Swapping residues in a nanobody against a death domain-containing protein

The target, a death domain-containing protein from Flavobacteriales: MQRILLFGWVFVTFVSCRPEPKETASNDIASFEIETADWAKKVAINSKAQALIENWTEFKSLEASFDALFTVVNREDLSLVIEDLIEKQKVLEASAYPQEFDKPQIKGRQKMFKTFILKVKGDLYYRLDVQPAVKEMISAYNAFRNQFNIMVNNTLDTKLILEQ

The starting nanobody, numbered sequentially like the target: QVQLVESGGALVQPGGSLRLSCAASGFTGTILIPRWYRQAPGKEREWVAGMLWNGTYRSYEDSVKGRFTISRDDARNTVYLQMNSLKPEDTAVYYCNVSDYTNYWGQGTQVTVSS

Backbone model:
Amino acid sequence: MQRILLFGWVFVTFVSCRPEPKETASNDIASFEIETADWAKKVAINSKAQALIENWTEFKSLEASFDALFTVVNREDLSLVIEDLIEKQKVLEASAYPQEFDKPQIKGRQKMFKTFILKVKGDLYYRLDVQPAVKEMISAYNAFRNQFNIMVNNTLDTKLILEQ
Amino acid sequence: QVQLVESGGALVQPGGSLRLSCAASGFTGTILIPRWYRQAPGKEREWVAGMLWNGTYRSYEDSVKGRFTISRDDARNTVYLQMNSLKPEDTAVYYCNVSDYTNYWGQGTQVTVSS
């Protein structure tokens, strides 16, 4: 009688303690694990900048490839995304940039992003921990995306400064 | 509400071919990285092949390279695994796995290669 009540109490306590089975479910038994949960989300592009890139097919293609990064589960998936980003990045470099974004600041951010894509490729090839380079690549991608926002806001900021 | 419907599993002789299909429905976003896994009796589930939906690159586990091909049909939201030169070691339940920021699994289709 007493032991049954104690077991009942303990089971209730375990139920009130949140179960966290996600780690086992996210570790597929057939692949090496890559954790993506702490990777920074992509920076939003504001509506003014988005209007200027809407027909820039090469950037939209790169963006779609980058979005797949957040769904990788193993190094094979990451290698697929990295190779596609390298391809899409080459196509972007050769594309006709929107006039407002055909500027050294945009191209500098894009080249920094390319640098970290290649660093992740190197870390994959040498079987190194990819997490530091992937996080740097995401940061460079977000700086690239945010540069579009900076460029369209810079015209307004310049007007506010000069209206003295 | 996301559903994956696998089909094409069968009993085949060594050296034979099969094509597995995985029809996906109920996604609110784009399928990004479709994958095939397999699980033989008494073994852990293992990755077999993967691709980017909108990319040209494909990846394969070493023992299936040159024999298996992953592909997709954009209009049908369907992933395929073409399996050629089948061996008894390929006997397993084959699972489709697709991602929409959440990993989804099919229920599996049995492939048996009898020697």
């Amino acid at each position: 009688m007493q032991r049954i009540l104690l077991f009942g109490w303990v089971f209730v306590t375990f139920v009130s303690c949140r179960p966290e089975p996600k780690e086992t479910a996210s570790n597929d038994i057939a692949s090496f694990e890559i954790e993506t949960a702490d990777w920074a989300k992509k920076v939003a592009i504001n509506s003014k900048a988005q209007a200027l890139i809407e027909n820039w097919t090469e950037f939209k293609s790169l963006e779609a490839s980058f979005d797949a990064l957040f769904t990788v589960v193993n190094r094979e998936d990451l290698s697929l995304v990295i190779e596609d980003l390298i391809e899409k990045q080459k196509v972007l470099e050769a594309s006709a940039y929107p006039q407002e974004f055909d500027k050294p600041q945009i191209k500098g951010r894009q080249k920094m992003f390319k640098t970290f894509i290649l660093k992740v490729k190197g870390d994959l090839y040498y079987r190194l921990d990819v997490q530091p380079a992937v996080k740097e690549m995401i940061s460079a991608y977000n700086a690239f995306r945010n540069q579009f926002n900076i460029m369209v806001n810079n015209t307004l900021d310049t007007k506010l400064i000069l209206e003295q | 509400q996301v559903q994956l419907v696998e089909s094409g599993g069968a009993l085949v002789q060594p050296g034979g071919s099969l094509r597995l299909s995985c029809a996906a429905s109920g996604f609110t976003g784009t399928i990004l990285i479709p994958r095939w896994y397999r699980q033989a009796p008494g073994k852990e589930r293992e990755w077999v092949a993967g691709m980017l939906w909108n990319g040209t690159y494909r990846s394969y586990e070493d023992s299936v390279k040159g024999r298996f091909t992953i592909s997709r049909d954009d209009a049908r939201n369907t992933v395929y695994l073409q399996m050629n030169s089948l061996k008894p070691e390929d006997t397993a339940v084959y699972y489709c796995n697709v991602s929409d920021y959440t990993n989804y699994w099919g229920q599996g289709t049995q492939v048996t290669v009898s020697s």

Every structure and binding outcome here is computed from a model, not measured.

Q: How does the binder swap I33V, in CDR1, fare?

A: It scores far below the parent sequence. I33 packs against the target's A68, V72 and D77, whereas valine only grazes A68, T71 and D77. One carbon shorter, it probably cannot fill the space.

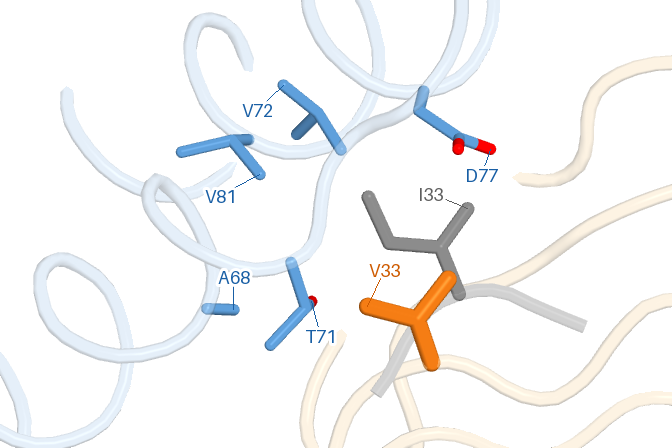
I33V near target A68, V72 and D77, with the old side chain gray, the new one orange and target residues blue. Each close-up shows one of several predicted models, with close polar atoms joined by dashes; the text follows the consensus of the predictions, so the two can differ.

Q: What about R35Y, also in CDR1?

A: The predicted loss is large. R35 forms a salt bridge with target D77, hydrogen-bonds to the T71 backbone and rests against V73. Tyrosine yields no reliable pose, plausibly because a neutral ring cannot replace that charge pairing.

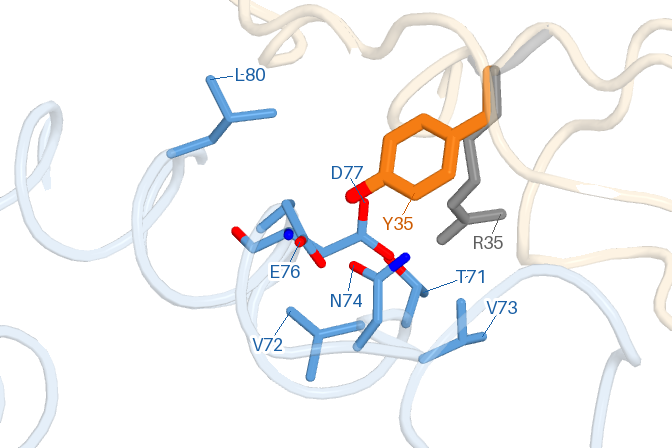
R35Y, laid onto the earlier pose, near target T71, V73 and D77.

Q: What does S59M do in CDR2?

A: It is predicted to be harmful. Serine packs on target L80. Methionine also reaches E76 and S79, and binder Y37 gains a hydrogen bond to target N74, so the contacts do not explain the loss.

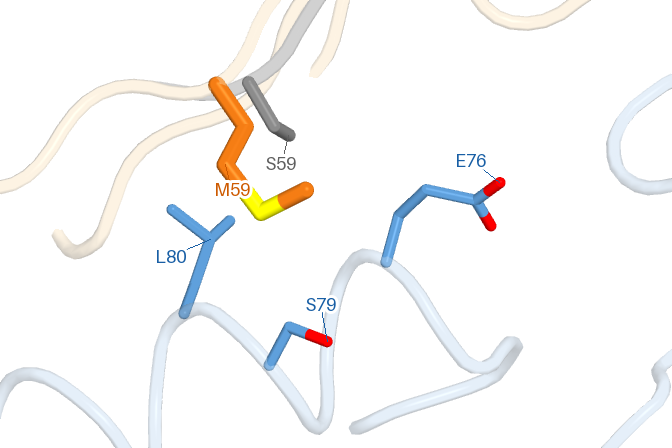
S59M near target E76, S79 and L80.

Q: How does the CDR2 pair L52V+Y57P compare?

A: It is predicted to be neutral. Valine keeps target L80 and D84 but loses V81, while proline keeps E83 and D84 and adds L80. As the pose shifts, binder N54's backbone hydrogen-bonds to target K88 and binder Y101 leaves target F70, changes that may cancel.

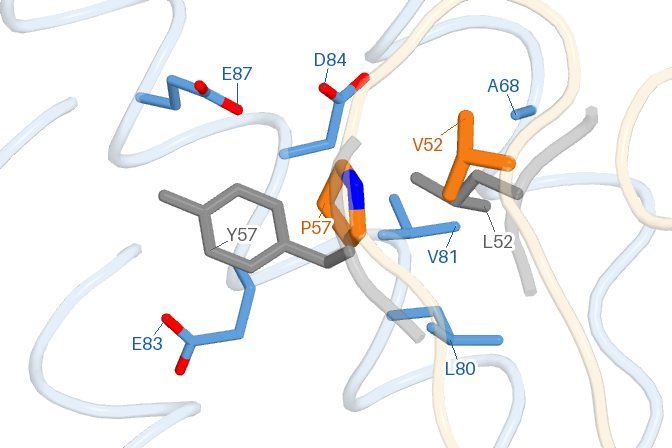
L52V+Y57P near target L80, V81, E83 and D84.

Q: What happens with S59D?

A: The calculation disfavors it. Aspartate hardly meets target L80, and the pose moves, costing binder L32 its contact with target A68 and binder R35 its hold on T71 and V73. A negative charge probably suits neither greasy L80 nor acidic E76.

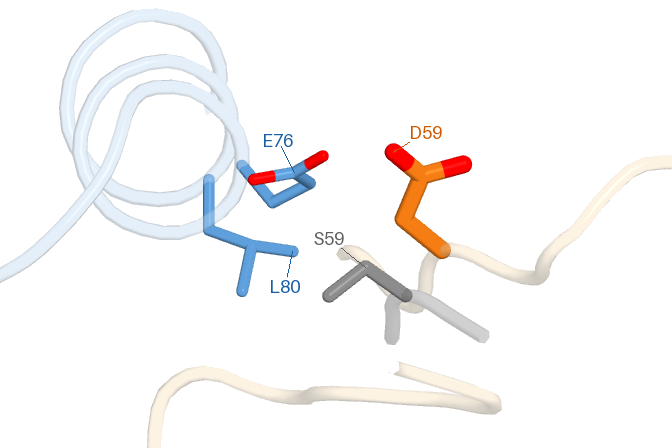
S59D near target E76 and L80.

Q: What about Y57S+Y101D, spanning CDR2 and CDR3?

A: The pair scores level with the parent sequence. Serine trades target E83 and D84 for packing and a backbone hydrogen bond at L80. Aspartate gives up F70, while binder Y37 picks up target I29. Neither tyrosine appears essential.

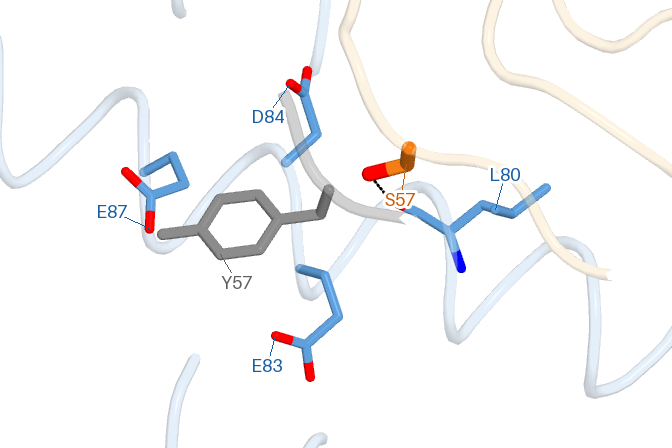
Y57S near target L80, E83 and D84.

Q: How does G50D, in CDR2, fare?

A: It is predicted to be strongly deleterious. Glycine just brushes target L80, and aspartate leaves the model without a dependable pose. It may crowd the interface while bringing negative charge toward target E76 and D77.

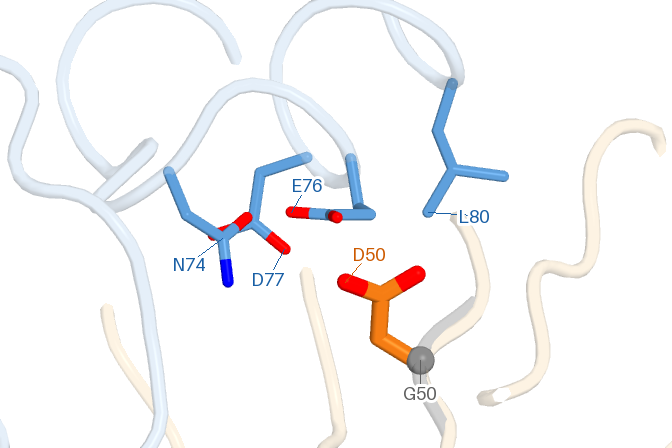
G50D, laid onto the earlier pose, near target E76, D77 and L80.

Q: And G50F?

A: It scores below the parent sequence. Phenylalanine packs against target L80 and D84, but in a different pose, suggesting that the original arrangement has little room here.

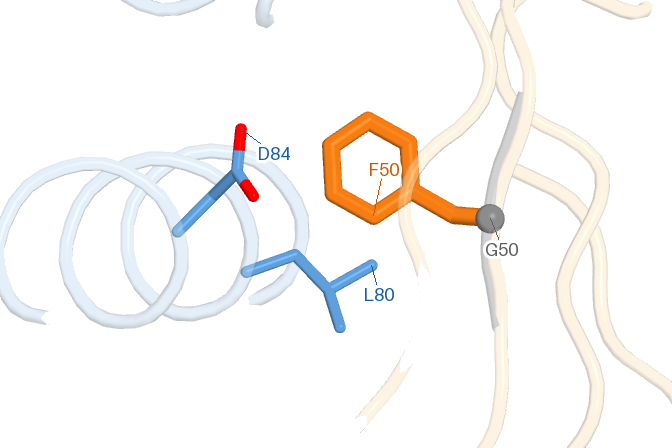
G50F near target L80 and D84, with the old binder laid onto the new pose.

Q: What does I33T+T56G do?

A: It brings a large predicted loss, and no trustworthy pose emerges. Binder T56, in CDR2, has no stable target contact to lose, so suspicion falls on smaller, polar threonine replacing I33, though the pair cannot establish that.

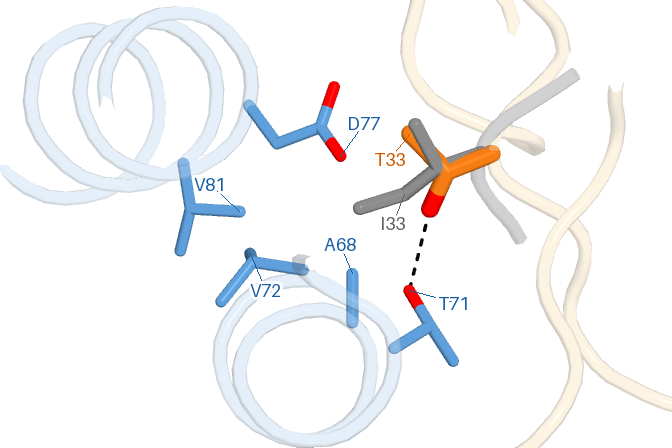
I33T near target A68, V72 and D77.

Q: How does R58I, in CDR2, compare?

A: It is predicted to be harmless. Both side chains only skim target L80, and binder L52's lost contact with target V81 seems to matter little. With no gain so far, the starting design remains the parent sequence.

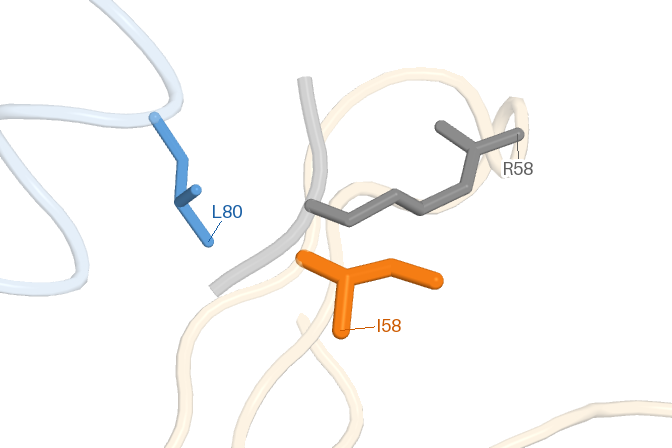
R58I near target L80.

Q: What happens with R35K?

A: The predicted effect is neutral. Lysine keeps the salt bridge to target D77 but loses T71 and V73. In a shifted pose, binder L32 and S59 lose their packing, while L52 reaches target S65 and T56 hydrogen-bonds to target D84. Compared with R35Y, this suggests positive charge is what counts. R35 stays.

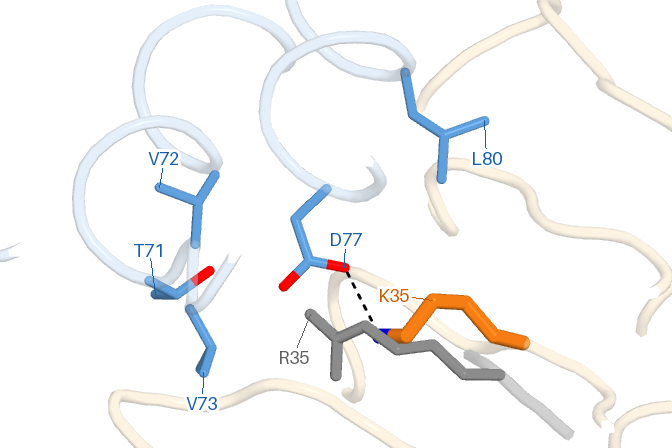
R35K near target T71, V73 and D77.

Q: What about Y57R?

A: The calculation favors it. Tyrosine lies against target E83 and D84, whereas arginine packs on E83 and forms a salt bridge with E87. A long, positive side chain probably complements this acidic helix face. This design becomes the parent sequence.

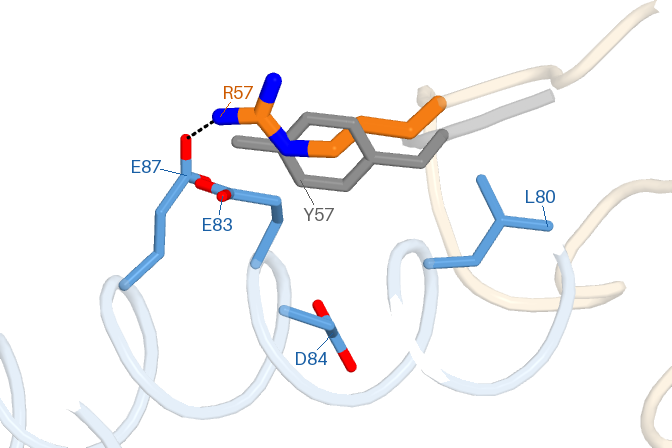
Y57R near target E83, D84 and E87.

Q: How does R57H+R58P fare?

A: It is predicted to be deleterious. Mostly uncharged histidine replaces the salt bridge to target E87 with a hydrogen bond and packing, while proline still only grazes L80. The pose shifts, parting binder R35 from target V73 and binder N103 from target F32. Lost charge or proline's backbone constraint could be responsible.

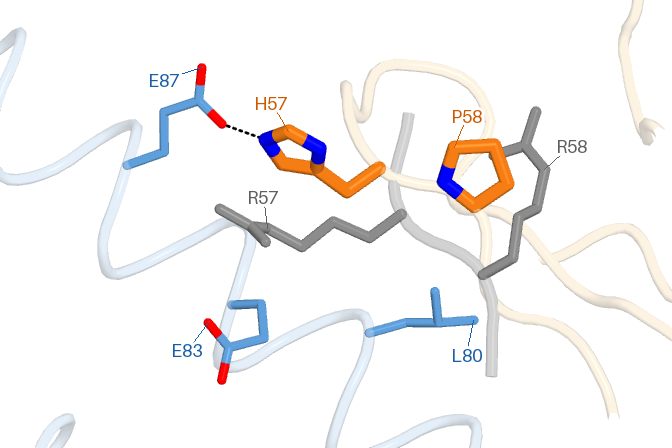
R57H+R58P near target L80, E83 and E87.

Q: What does R58T do?

A: It scores about the same as the parent sequence and is not kept. Threonine, like arginine, scarcely contacts target L80. Binder R57 adds a salt bridge to target D84 and a hydrogen bond to the E83 backbone, without predicted benefit.

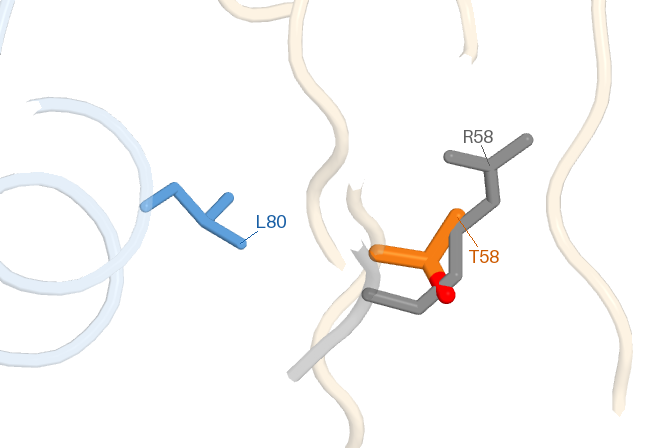
R58T near target L80.

Q: How does L32Y, in CDR1, compare?

A: It scores above the parent sequence and is carried forward. Leucine packs only on target A68, while tyrosine spans D67, A68 and T71. Covering more of that helix probably outweighs the contacts binder L52 and Y101 lose with target V81 and T71.

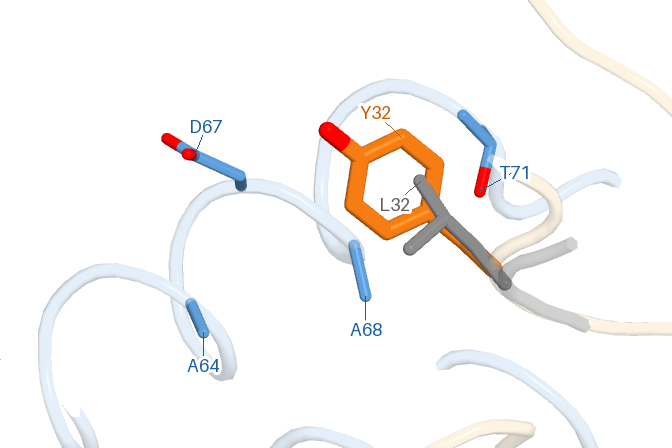
L32Y near target D67, A68 and T71.

Q: What happens to I33V alongside Y32 and R57?

A: It is again a predicted loss, though a smaller one. Packing against target V72 and D77 dwindles to glancing contact with T71 and D77. Binder L52 regains target V81 and binder S99 hydrogen-bonds to the target's T71 backbone, apparently without compensating.

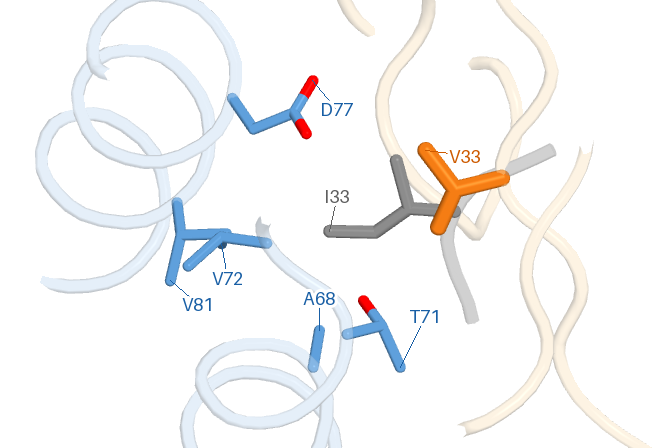
I33V near target T71, V72 and D77.

Q: What about G55A+S99K, in CDR2 and CDR3?

A: The pair is predicted to be beneficial and joins the parent sequence. Serine only brushes target T71 and V73. Lysine packs against both and hydrogen-bonds to T36 and the V72 backbone. Position 55 makes no lasting contact either way, but neighboring binder N54 gains a hydrogen bond to target D84. Lysine's reach is a plausible explanation, although neither swap is tested alone.

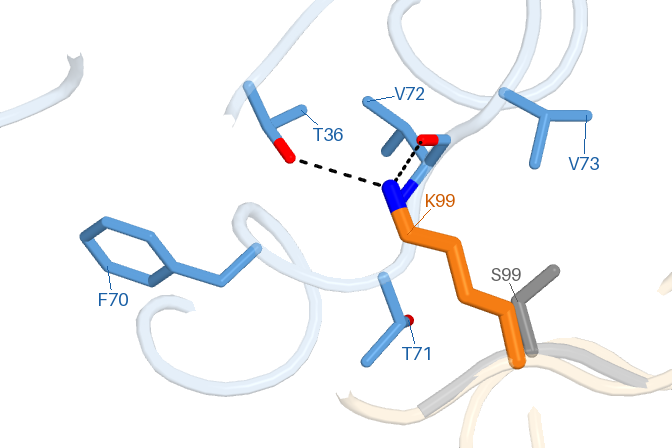
S99K near target T36, T71, V72 and V73.

Q: How does I33R fare?

A: The calculation strongly disfavors it. Arginine loses target V72 but gains a salt bridge to D77 and hydrogen bonds to T71 and the D77 backbone. The pose shifts, and binder Y32 loses target D67, A68 and T71. The new bonds seem to come at the expense of fit.

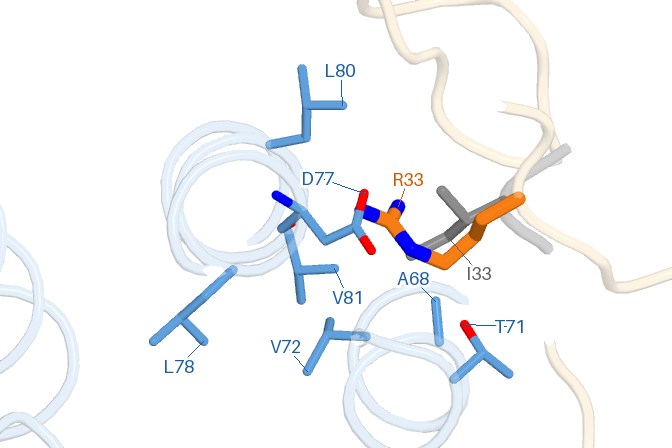
I33R near target T71, V72 and D77.

The best design carries L32Y+G55A+Y57R+S99K and scores far above the start, with a confidently modeled interface: QVQLVESGGALVQPGGSLRLSCAASGFTGTIYIPRWYRQAPGKEREWVAGMLWNATRRSYEDSVKGRFTISRDDARNTVYLQMNSLKPEDTAVYYCNVKDYTNYWGQGTQVTVSS

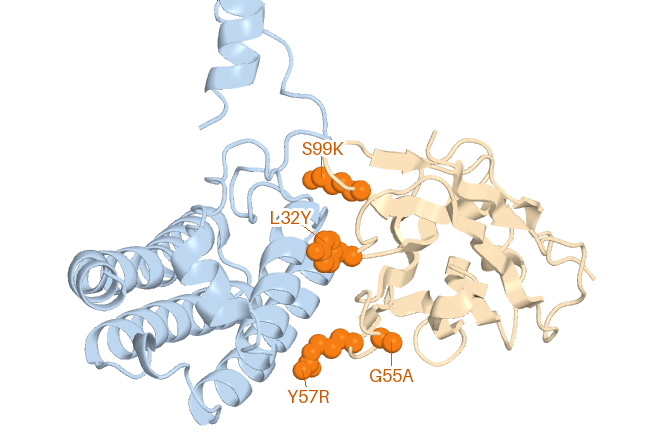
The final complex, with the target pale blue, the binder pale orange and side chains that differ from the start as orange spheres.

For this target, the predictions favor close packing combined with well-placed positive charges. In CDR1, they favor tyrosine at 32 across target D67, A68 and T71, isoleucine at 33 against V72 and D77, and arginine or lysine at 35 to pair with D77.

In CDR2, they favor arginine at 57 along the acidic helix, although in the final model it lies against target L80, E83 and D84 without the E87 salt bridge. Binder L52 and S59 also cover target L80, while binder W47 and W53, never varied, pack on target E76 and on A64, S65 and A68, respectively. Lysine at 99, favored together with alanine at 55, reaches target T36 and the V72–V73 loop. Position 58 tolerates isoleucine or threonine.

The predictions argue against shrinking or charging position 33, putting tyrosine at 35, and replacing small G50 or S59 with bulky or acidic residues. Extra contacts alone are no guide, especially when they displace packing elsewhere.